The starting design is a 91-residue minibinder with three helices joined by loops, aimed at a bacterial MerR family transcriptional regulator, one of a family of DNA-binding proteins that control gene expression. The structures described here are computed models, and every reported effect on binding is likewise a calculated estimate of the interface, not a laboratory result. For the starting design, the model does not settle on a reliable way of sitting on the target, so its contacts cannot be described with any trust. It serves as the first reference, and each candidate is compared with the reference of its moment.

The target sequence is MKIGDLARRVGVAPSKIRFLEARGVLQSDRLANGYREYGEDAVTALQIILQAQSVGFTLEEIQRTLGETRSSQLSCADMVGQLRLKLAELDRHIAQSIAVRDRLGQMIVLLEERGAHNEHVPVDFRIHGPLELPPL
The starting binder sequence is MNAFTREVFRLVREAKEKAEKGDEEDLDEIFEEYAEKLLDLARKEAEKDEDKDDDDDDRRRRKRRFSPWAAFLAMLNLADFVLRRRRRRRR

Folding the sequences together gives this model.
């Protein structure tokens, strides 16, 4: 199938397919006219990659962290260890998101109290700078 | 795509087809069978890399070792697939 067909079948933009191919995780066959063709292996690879990303693995983490495992020591225990590391990262992100949520809640209460107290709302609604969340 | 990665993806497809046919086998048994096949395949591929004497330092090998990630991610994908299927087959 062509890149457009693959993109529609998996539900991603063609640019993501090209990005993953440039990273070496997807491969295509070249047709006689020079166009790329993708088989069922490409569909399977995309589904696997997208599922991993949906649980918080970045492509960089996948290629760096999992690639560091020595071949003689690859086991279920090593894999569980990698999952536990990801879980700890997710726990940190959750804690930080809860803190941000709590700060926003406090700001809303303060602004609601000023609105109820004063019809002329003295508002500095500008949020200075973006919310800082650590990357996953 | 190298032969290792192609075989990893083939095993994932085979496991899902077996689960979809409604075989009398338990979904957990299918997962265990194919998880072990994936781990065995990954171990064999990793042993090929250890035969290089000049690259005992695993820092230099990171860029060339995509094989373990394919098997690991395939197992995650199968686990997720099995868990979703179990919810549909409650008894």
């Amino acid at each position: 199938m062509k890149i457009g067909d693959l993109a529609r079948r998996v539900g991603v933009a063609p640019s993501k397919i090209r990005f993953l191919e440039a990273r070496g995780v997807l491969q295509s066959d070249r047709l006689a006219n020079g166009y790329r063709e993708y088989g069922e292996d490409a569909v399977t690879a995309l589904q696997i990659i997208l599922q991993a990303q949906s649980v918080g693995f970045t492509l960089e983490e996948i290629q760096r962290t999992l690639g560091e495992t020595r071949s003689s020591q690859l086991s279920c225990a090593d894999m569980v260890g990698q999952l536990r590391l990801k879980l700890a990262e997710l726990d940190r992100h959750i804690a930080q998101s809860i803190a941000v949520r709590d700060r926003l809640g406090q700001m809303i209460v303060l602004l609601e109290e000023r609105g109820a107290h004063n019809e002329h709302v003295p508002v500095d609604f500008r949020i200075h700078g973006p919310l800082e969340l650590p990357p996953l | 795509m190298n032969a290792f990665t192609r075989e990893v993806f083939r095993l994932v497809r085979e496991a899902k087809e077996k689960a979809e046919k409604g075989d009398e086998e338990d979904l957990d048994e299918i997962f265990e069978e194919y998880a072990e096949k994936l781990l065995d395949l990954a171990r064999k591929e990793a042993e090929k890399d250890e035969d290089k004497d000049d690259d005992d330092d695993d820092r230099r090998r990171r860029k060339r070792r995509f094989s373990p990630w394919a098997a690991f991610l395939a197992m995650l994908n199968l686990a997720d697939f099995v868990l979703r299927r179990r919810r549909r087959r409650r008894r």

The first candidate carries two substitutions, Phe9→Leu in helix 1 and Phe66→Tyr in the loop before helix 3. Neither phenylalanine has a dependable contact to report. The candidate comes out ahead in the prediction and becomes the reference. Leu9 now lies against the target's Asp41, Thr44 and Ala45, while Tyr66 only grazes Gly67. A smaller, aliphatic side chain at position 9 may suit this stretch of target helix, but the two changes arrive together and cannot be credited separately.

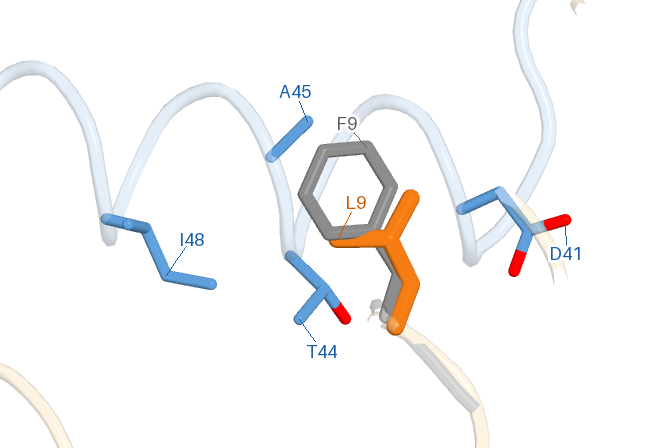
Close-up of Phe9→Leu near the target's Asp41, Thr44, Ala45 and Ile48, with the old side chain gray, the new one orange and target residues blue. Here and below, any dashes link polar atoms that lie close in one sampled model; the text counts only contacts that most of the models share.

Met75→Phe is a single substitution in helix 3, where the methionine rests on the target's Met79. Predicted affinity falls, and the reference keeps Met75. The model no longer gives Phe75 a trustworthy placement, so the contacts offer no explanation for the loss.

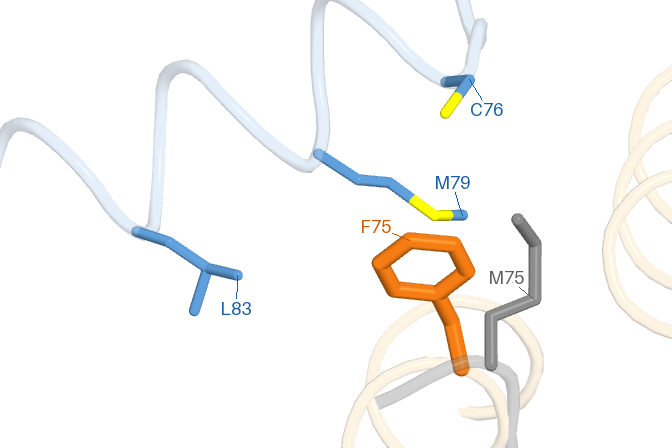
Close-up of Met75→Phe, with the target's Cys76, Met79 and Leu83.

Next come Thr5→Met in helix 1 and Glu50→Lys near the end of helix 2. Neither original residue holds a lasting contact with the target. This candidate is predicted to bind better, and both substitutions are carried forward. Met5 lightly touches the target's Leu66, whereas Lys50 still meets nothing; elsewhere, the binder's Pro68 loses its contact with Leu74. The apolar methionine probably suits Leu66 better than threonine does, although the share owed to Lys50 remains unknown.

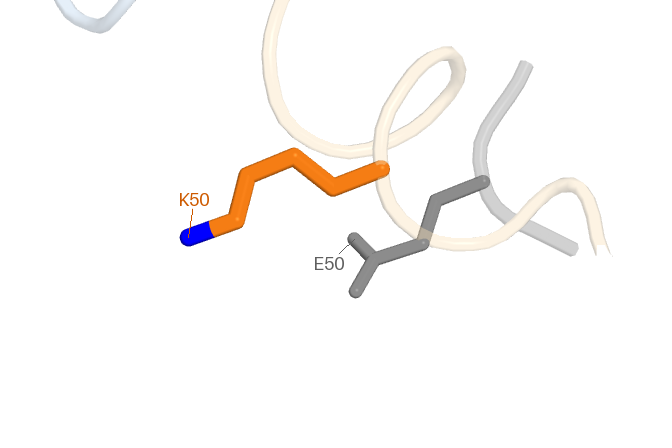
Close-up of Glu50→Lys, with no target residue near enough to be drawn.

Another candidate pairs Leu9→Val with Leu76→Asp. Leu9 lies on Asp41, Thr44 and Ala45 of the target, and Leu76, in helix 3, on Phe57 and Leu83. In the prediction it comes out far behind, so both leucines stay. Neither new residue has a reliable placement. A charged aspartate is likely a poor partner for Phe57 and Leu83, but the valine changes at the same time and may share the blame.

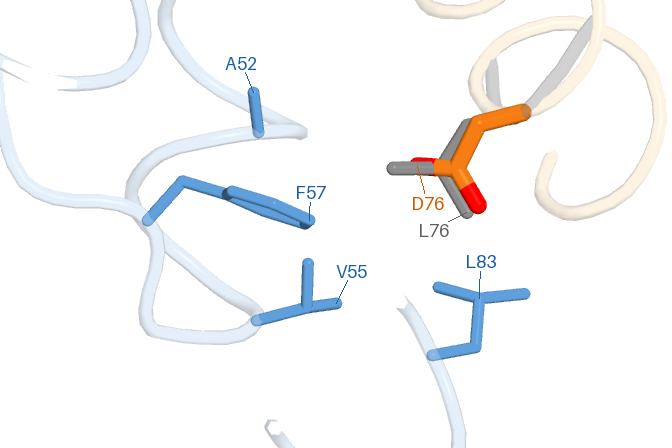
Close-up of Leu76→Asp, laid onto the earlier design's pose, with the target's Ala52, Val55, Phe57 and Leu83.

Four substitutions follow together: Met5→Lys, Tyr66→Thr, Leu76→Phe and Asp80→Leu. In the reference, Met5 brushes Leu66, Tyr66 hydrogen-bonds to Gln27 and also lies on Leu66, Leu76 covers Phe57 and Leu83, and Asp80 sits against Gln51. Predicted affinity falls by a large margin, and none of the four is kept. The model finds no dependable placement for any of them. Threonine lacks tyrosine's aromatic ring, which may cost contact with Leu66, but the set does not show which change does the damage.

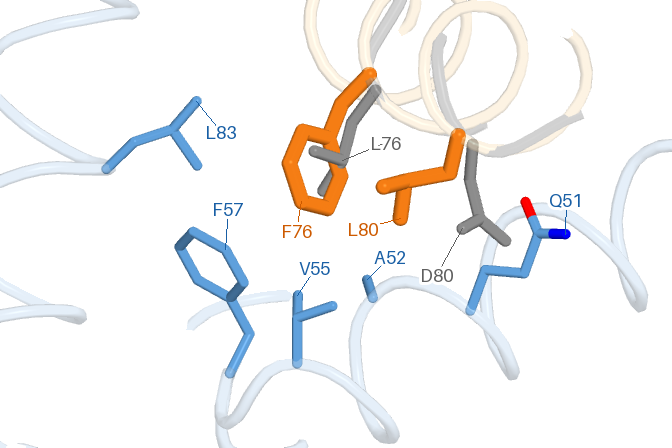
Close-up of Leu76→Phe and Asp80→Leu, laid onto the earlier design's pose, with the target's Gln51, Ala52, Val55, Phe57 and Leu83.

Helix 3 is altered at four places in the next candidate: Trp69→Phe, Ala70→Gly, Ala74→Gly and Leu76→Met. Trp69 covers the target's Leu74, Asp78 and Gln82; Ala70 lightly meets Thr65 and Leu66, Ala74 grazes Ile48, and Leu76 rests on Phe57 and Leu83. The candidate is predicted to bind far worse, and the reference stands. The binder shifts on the target. Phe69 now meets Gln82 and Leu83, Met76 meets Gln51, Gly70 keeps only a light touch on Thr65, and Gly74 still grazes Ile48. Asn2 gains hydrogen bonds to the backbone around Thr65 to Gly67, but Leu9 loses Asp41, Val12 loses Thr44 and Arg13 loses Glu40. Three of the four new side chains are smaller than the old ones, which may leave the interface less well filled.

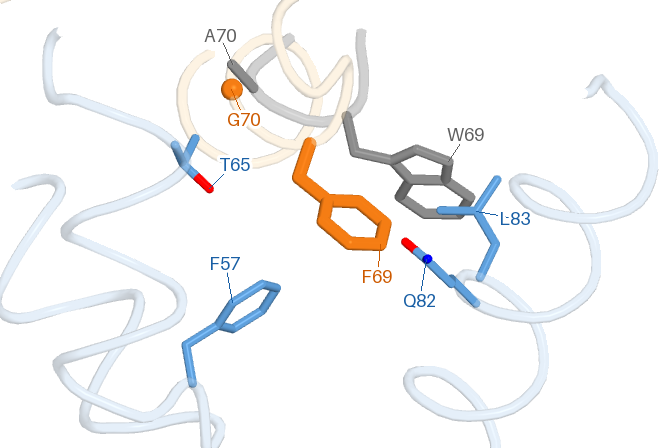
Close-up of Trp69→Phe and Ala70→Gly, with the old binder laid onto the new pose and the target's Phe57, Thr65, Gln82 and Leu83.

Arg87→Ala removes a positive charge near the end of helix 3, where the arginine has no lasting contact with the target. The candidate is predicted to bind about as well as the reference, which is left unchanged. Ala87 makes no contact either, consistent with a position that lies outside the interface.

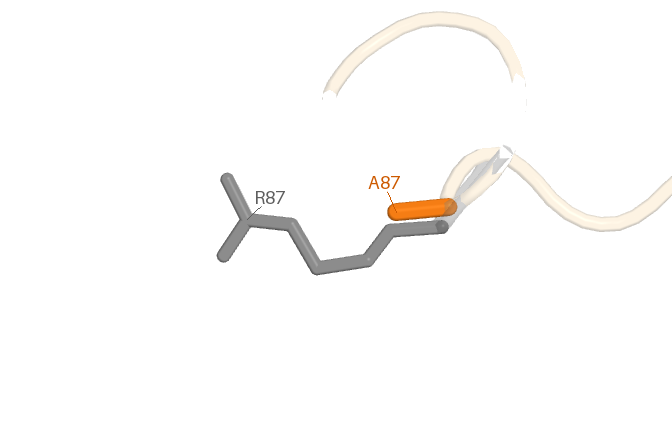
Close-up of Arg87→Ala, with the old binder laid onto the new pose and no target residue near enough to be drawn.

Met75→Phe returns, this time in a reference that also contains Met5 and Lys50. Met75 again rests on the target's Met79. Now the candidate comes out ahead in the prediction, and Phe75 is carried forward. The ring keeps the contact with Met79, where its broad apolar surface probably fits well. The same substitution falls behind in the earlier background, so its benefit seems to depend on the rest of the binder, in a way the contacts do not explain.

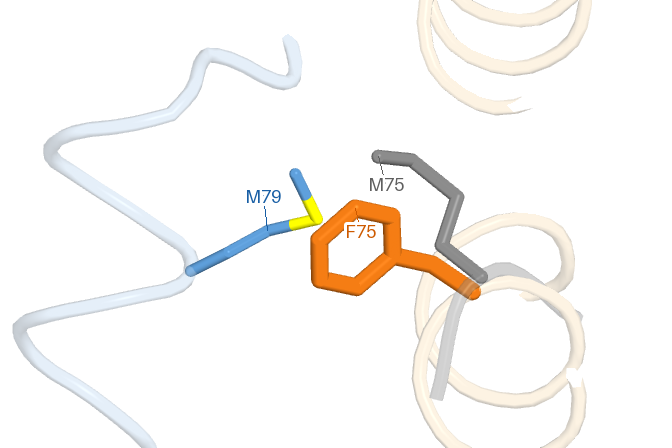
Close-up of Met75→Phe, with the target's Met79.

Leu39→Ile in helix 2 is combined with Arg64→Tyr in the loop before helix 3. Leu39 lies on the target's Leu74 and Met79, while Arg64 loosely touches Gly24, Gln27, Gln63 and Gly67. Predicted affinity falls, and neither change is kept. Ile39 retains Met79 but loses Leu74, and Tyr64 keeps only a faint touch on Gln27. The thinner contact at both positions may account for the drop, without showing which matters more.

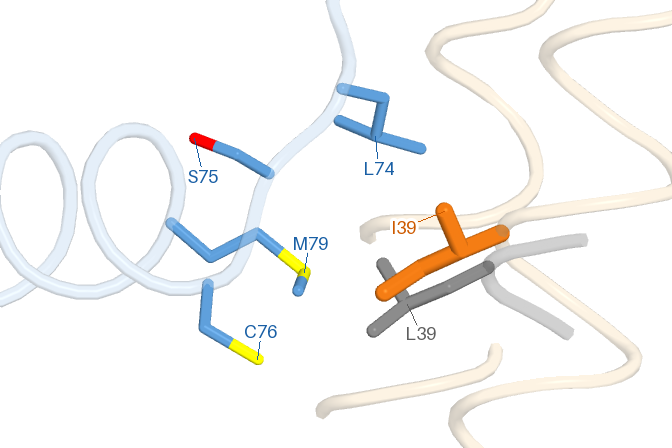
Close-up of Leu39→Ile, with the target's Leu74, Ser75, Cys76 and Met79.

Two modest-looking substitutions come next, Leu9→Ile and Asp80→Asn. Leu9 touches Asp41, Thr44 and Ala45, and Asp80 lies against Gln51. The candidate is nevertheless predicted to bind far worse, and both original residues remain. Neither replacement has a dependable placement. Isoleucine matches leucine in size and asparagine is close to aspartate, so size alone hardly explains so large a loss.

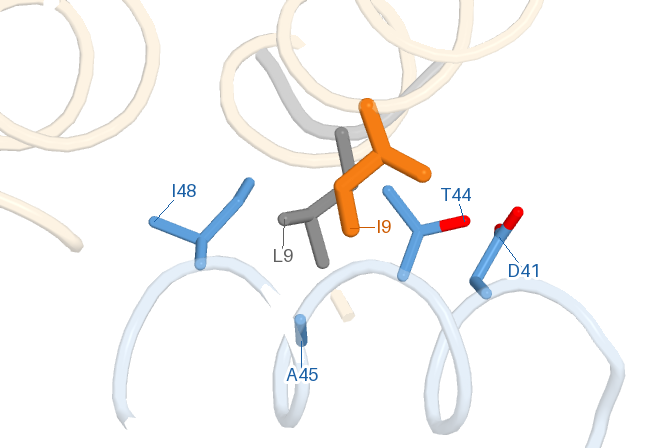
Close-up of Leu9→Ile, with the target's Asp41, Thr44, Ala45 and Ile48.

Asp55→Glu lies in the loop after helix 2, and the aspartate has no lasting contact with the target. Predicted affinity barely moves, and the reference keeps Asp55. Glu55 also stays clear of the target and preserves the negative charge, so little change is to be expected.

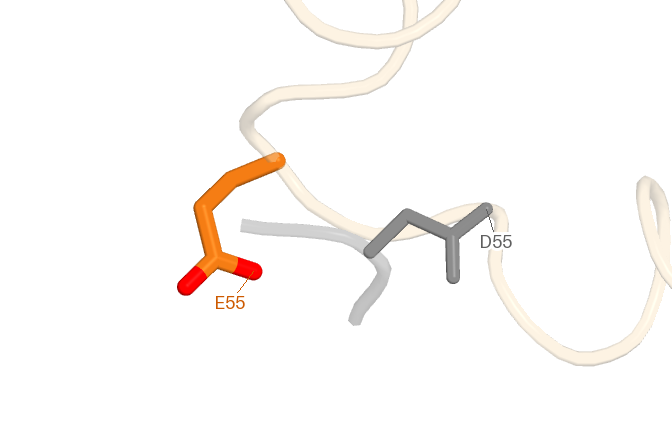
Close-up of Asp55→Glu, with the old binder laid onto the new pose and no target residue near enough to be drawn.

The next pair is Arg13→Tyr in helix 1 and Pro68→Asn at the start of helix 3. Arg13 forms a salt bridge with the target's Asp41 and lies along Glu40 and Thr44; Pro68 lightly meets Ser72 and Leu74. This candidate falls far behind in the prediction, and the reference is retained. Tyr13 hydrogen-bonds to Thr44, and the Asn68 side chain bonds to the backbone of Leu66, but the binder shifts. Arg6 loses a salt bridge with Asp29, Leu9 loses Ala45 and Val12 loses Thr44, while Leu39 and Trp69 pick up new neighbors. Tyrosine cannot replace arginine's positive charge beside Glu40 and Asp41, a likely part of the cost, though Asn68 may contribute.

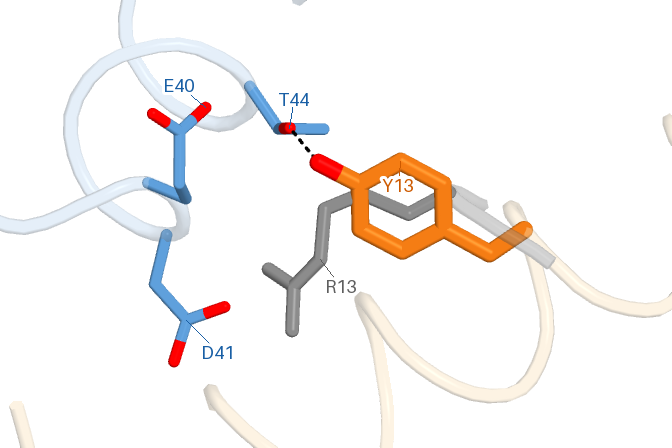
Close-up of Arg13→Tyr, with the target's Glu40, Asp41 and Thr44.

Pro68→Thr tests position 68 alone, again replacing a proline that lightly meets Ser72 and Leu74. The candidate is predicted to bind worse, and Pro68 stays. Thr68 gains a hydrogen bond to Ser71 and contacts with Leu66 and Leu74. Yet the binder shifts: Tyr66 loses both Gln27 and Leu66, and Ala42 loses Leu74, despite new contacts for Val12 and Leu39. The local gains probably do not repay those losses.

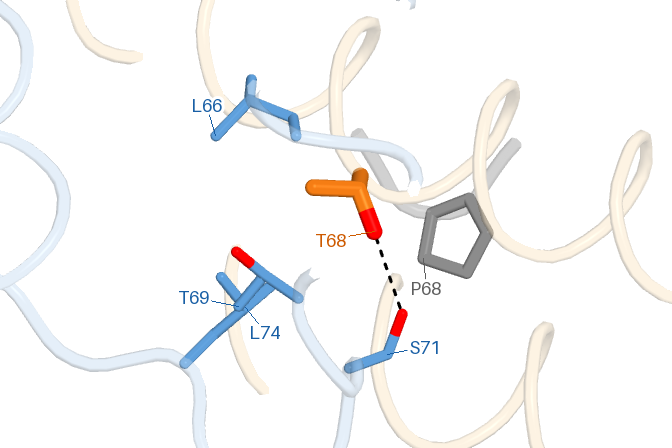
Close-up of Pro68→Thr, with the old binder laid onto the new pose and the target's Leu66, Thr69, Ser71 and Leu74.

A wider set combines Ala46→Ile, Arg64→Phe, Ala74→Val and Phe75→Met. Ala46 grazes Ser71, Ser72 and Gln73; Arg64 loosely touches Gly24, Gln27, Gln63 and Gly67; Ala74 skims Ile48; and Phe75 covers Met79. Predicted affinity drops sharply, and the whole set is left behind. No replacement has a trustworthy placement. The bulkier residues at 46 and 74 may crowd places where alanine fits, but the combination isolates no single cause.

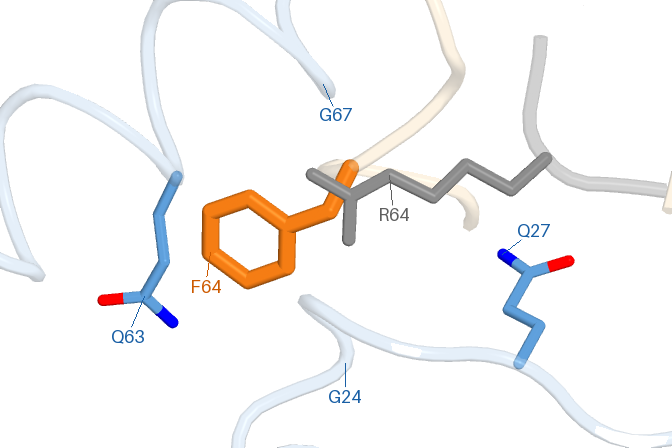
Close-up of Arg64→Phe, laid onto the earlier design's pose, with the target's Gly24, Gln27, Gln63 and Gly67.

Asp49→Leu in helix 2 is joined by Lys52→Glu in the loop that follows. Asp49 lightly touches the target's Thr69 and Ser71, and Lys52 has no lasting contact. The candidate is predicted to bind far worse, and neither substitution is kept. Both new residues lack a steady partner, and the shifted binder loses the Arg6 to Asp29 salt bridge, Leu39's contact with Leu74 and a backbone hydrogen bond between Ser67 and Leu66. These losses fit the result, but do not reveal which substitution brings them about.

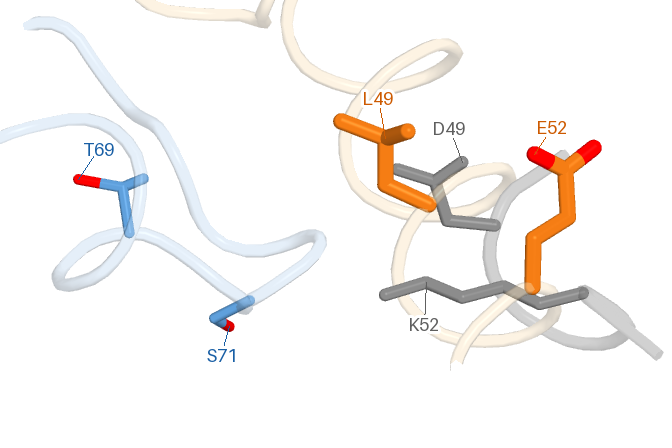
Close-up of Asp49→Leu and Lys52→Glu, with the target's Thr69 and Ser71.

Leu39→Tyr accompanies Asp49→Gln. Leu39 covers Leu74 and Met79, and Asp49 has its light touch on Thr69 and Ser71. The candidate comes out level with the reference, which does not change. Tyr39 loosely meets Leu74, Cys76 and Met79, while Gln49 touches nothing. Tyrosine's large ring may preserve enough contact with this patch to offset the looser fit.

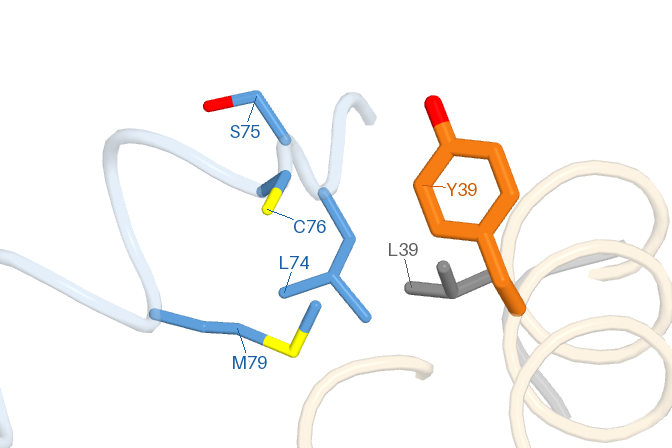
Close-up of Leu39→Tyr, with the target's Leu74, Ser75, Cys76 and Met79.

Four substitutions are then combined: Ala35→Pro and Asp49→Leu in helix 2, with Asn77→Glu and Arg89→Leu in helix 3. Asn77 rests on Ile48 and Asp49 grazes Thr69 and Ser71, while Ala35 and Arg89 have no lasting contact. The candidate comes out ahead in the prediction, and all four are carried forward. Glu77 reaches Gln47, Ile48 and Gln51, and Leu49 faintly touches Ser71; Pro35 and Leu89 remain apart from the target. Lys16 gains a hydrogen bond to Gln47, and Leu39 adds Ser75 and Cys76, although Arg6 loses its salt bridge with Asp29. The longer, polar glutamate probably helps beside the two glutamines, but the gain belongs to the set.

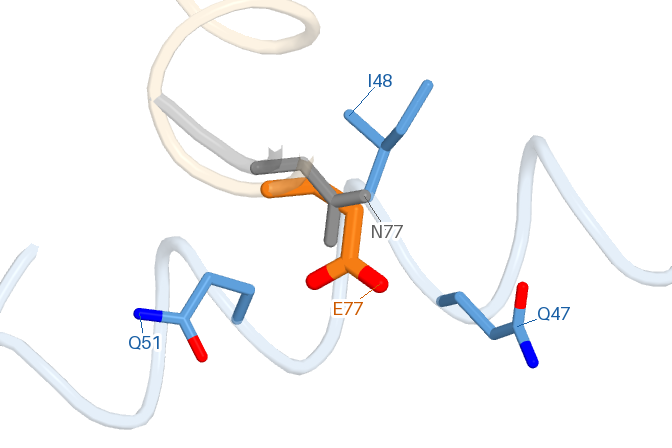
Close-up of Asn77→Glu, with the target's Gln47, Ile48 and Gln51.

This last candidate is the best design overall, predicted to bind far better than the starting design and with a well-defined modelled interface. Its sequence is MNAFMREVLRLVREAKEKAEKGDEEDLDEIFEEYPEKLLDLARKEAEKLKDKDDDDDDRRRRKRRYSPWAAFLAFLELADFVLRRRRRLRR

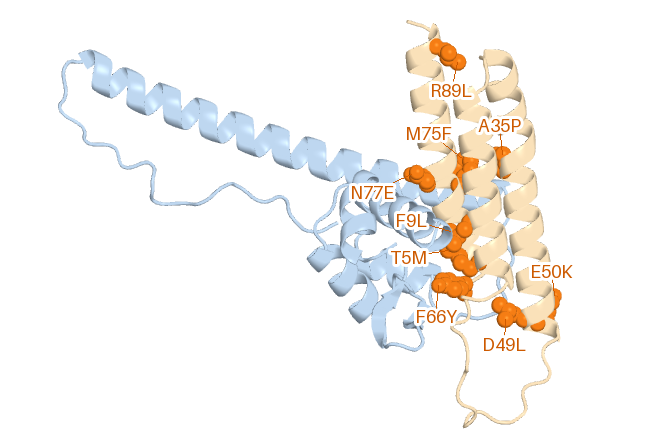
The whole final complex, with the target pale blue, the binder pale orange and the side chains that differ from the start shown as orange spheres.

Taken together, the predictions favor a binder that covers the target's apolar patch and answers the polar and charged residues around it. In helix 3, Trp69, Phe72, Phe75 and Leu76 carry much of the apolar contact, reaching Phe57, Leu74, Met79 and Leu83 among others. Leucine is the favored choice at 76: aspartate, phenylalanine and methionine all appear in candidates that fall far behind, though always alongside other changes. Phenylalanine at 75 helps only in the later background. At 39, leucine serves well, and tyrosine is tolerated when paired with Gln49.

Helix 1 needs leucine at 9 and a positive charge at 13, facing Glu40 and Asp41. Valine and isoleucine at 9, like tyrosine at 13, occur only in losing pairs, so these preferences are probable, not proven. Tyr66 suits Gln27 and Leu66, and Asp80 is best left alone on present evidence. Glu77 looks useful beside Gln47 and Gln51, although it is never tested by itself.

The clearest warning concerns Pro68, since threonine there lowers predicted affinity on its own. It also shows that a new hydrogen bond is no guarantee of a better interface. Larger side chains at 46 and 74, and glycine at 70 and 74, are best avoided, with the caution that they too are tried only in groups. Position 49 depends on its company, with leucine present in both a losing and a winning set. Positions 55 and 87, away from the target, offer little to gain from the changes tried.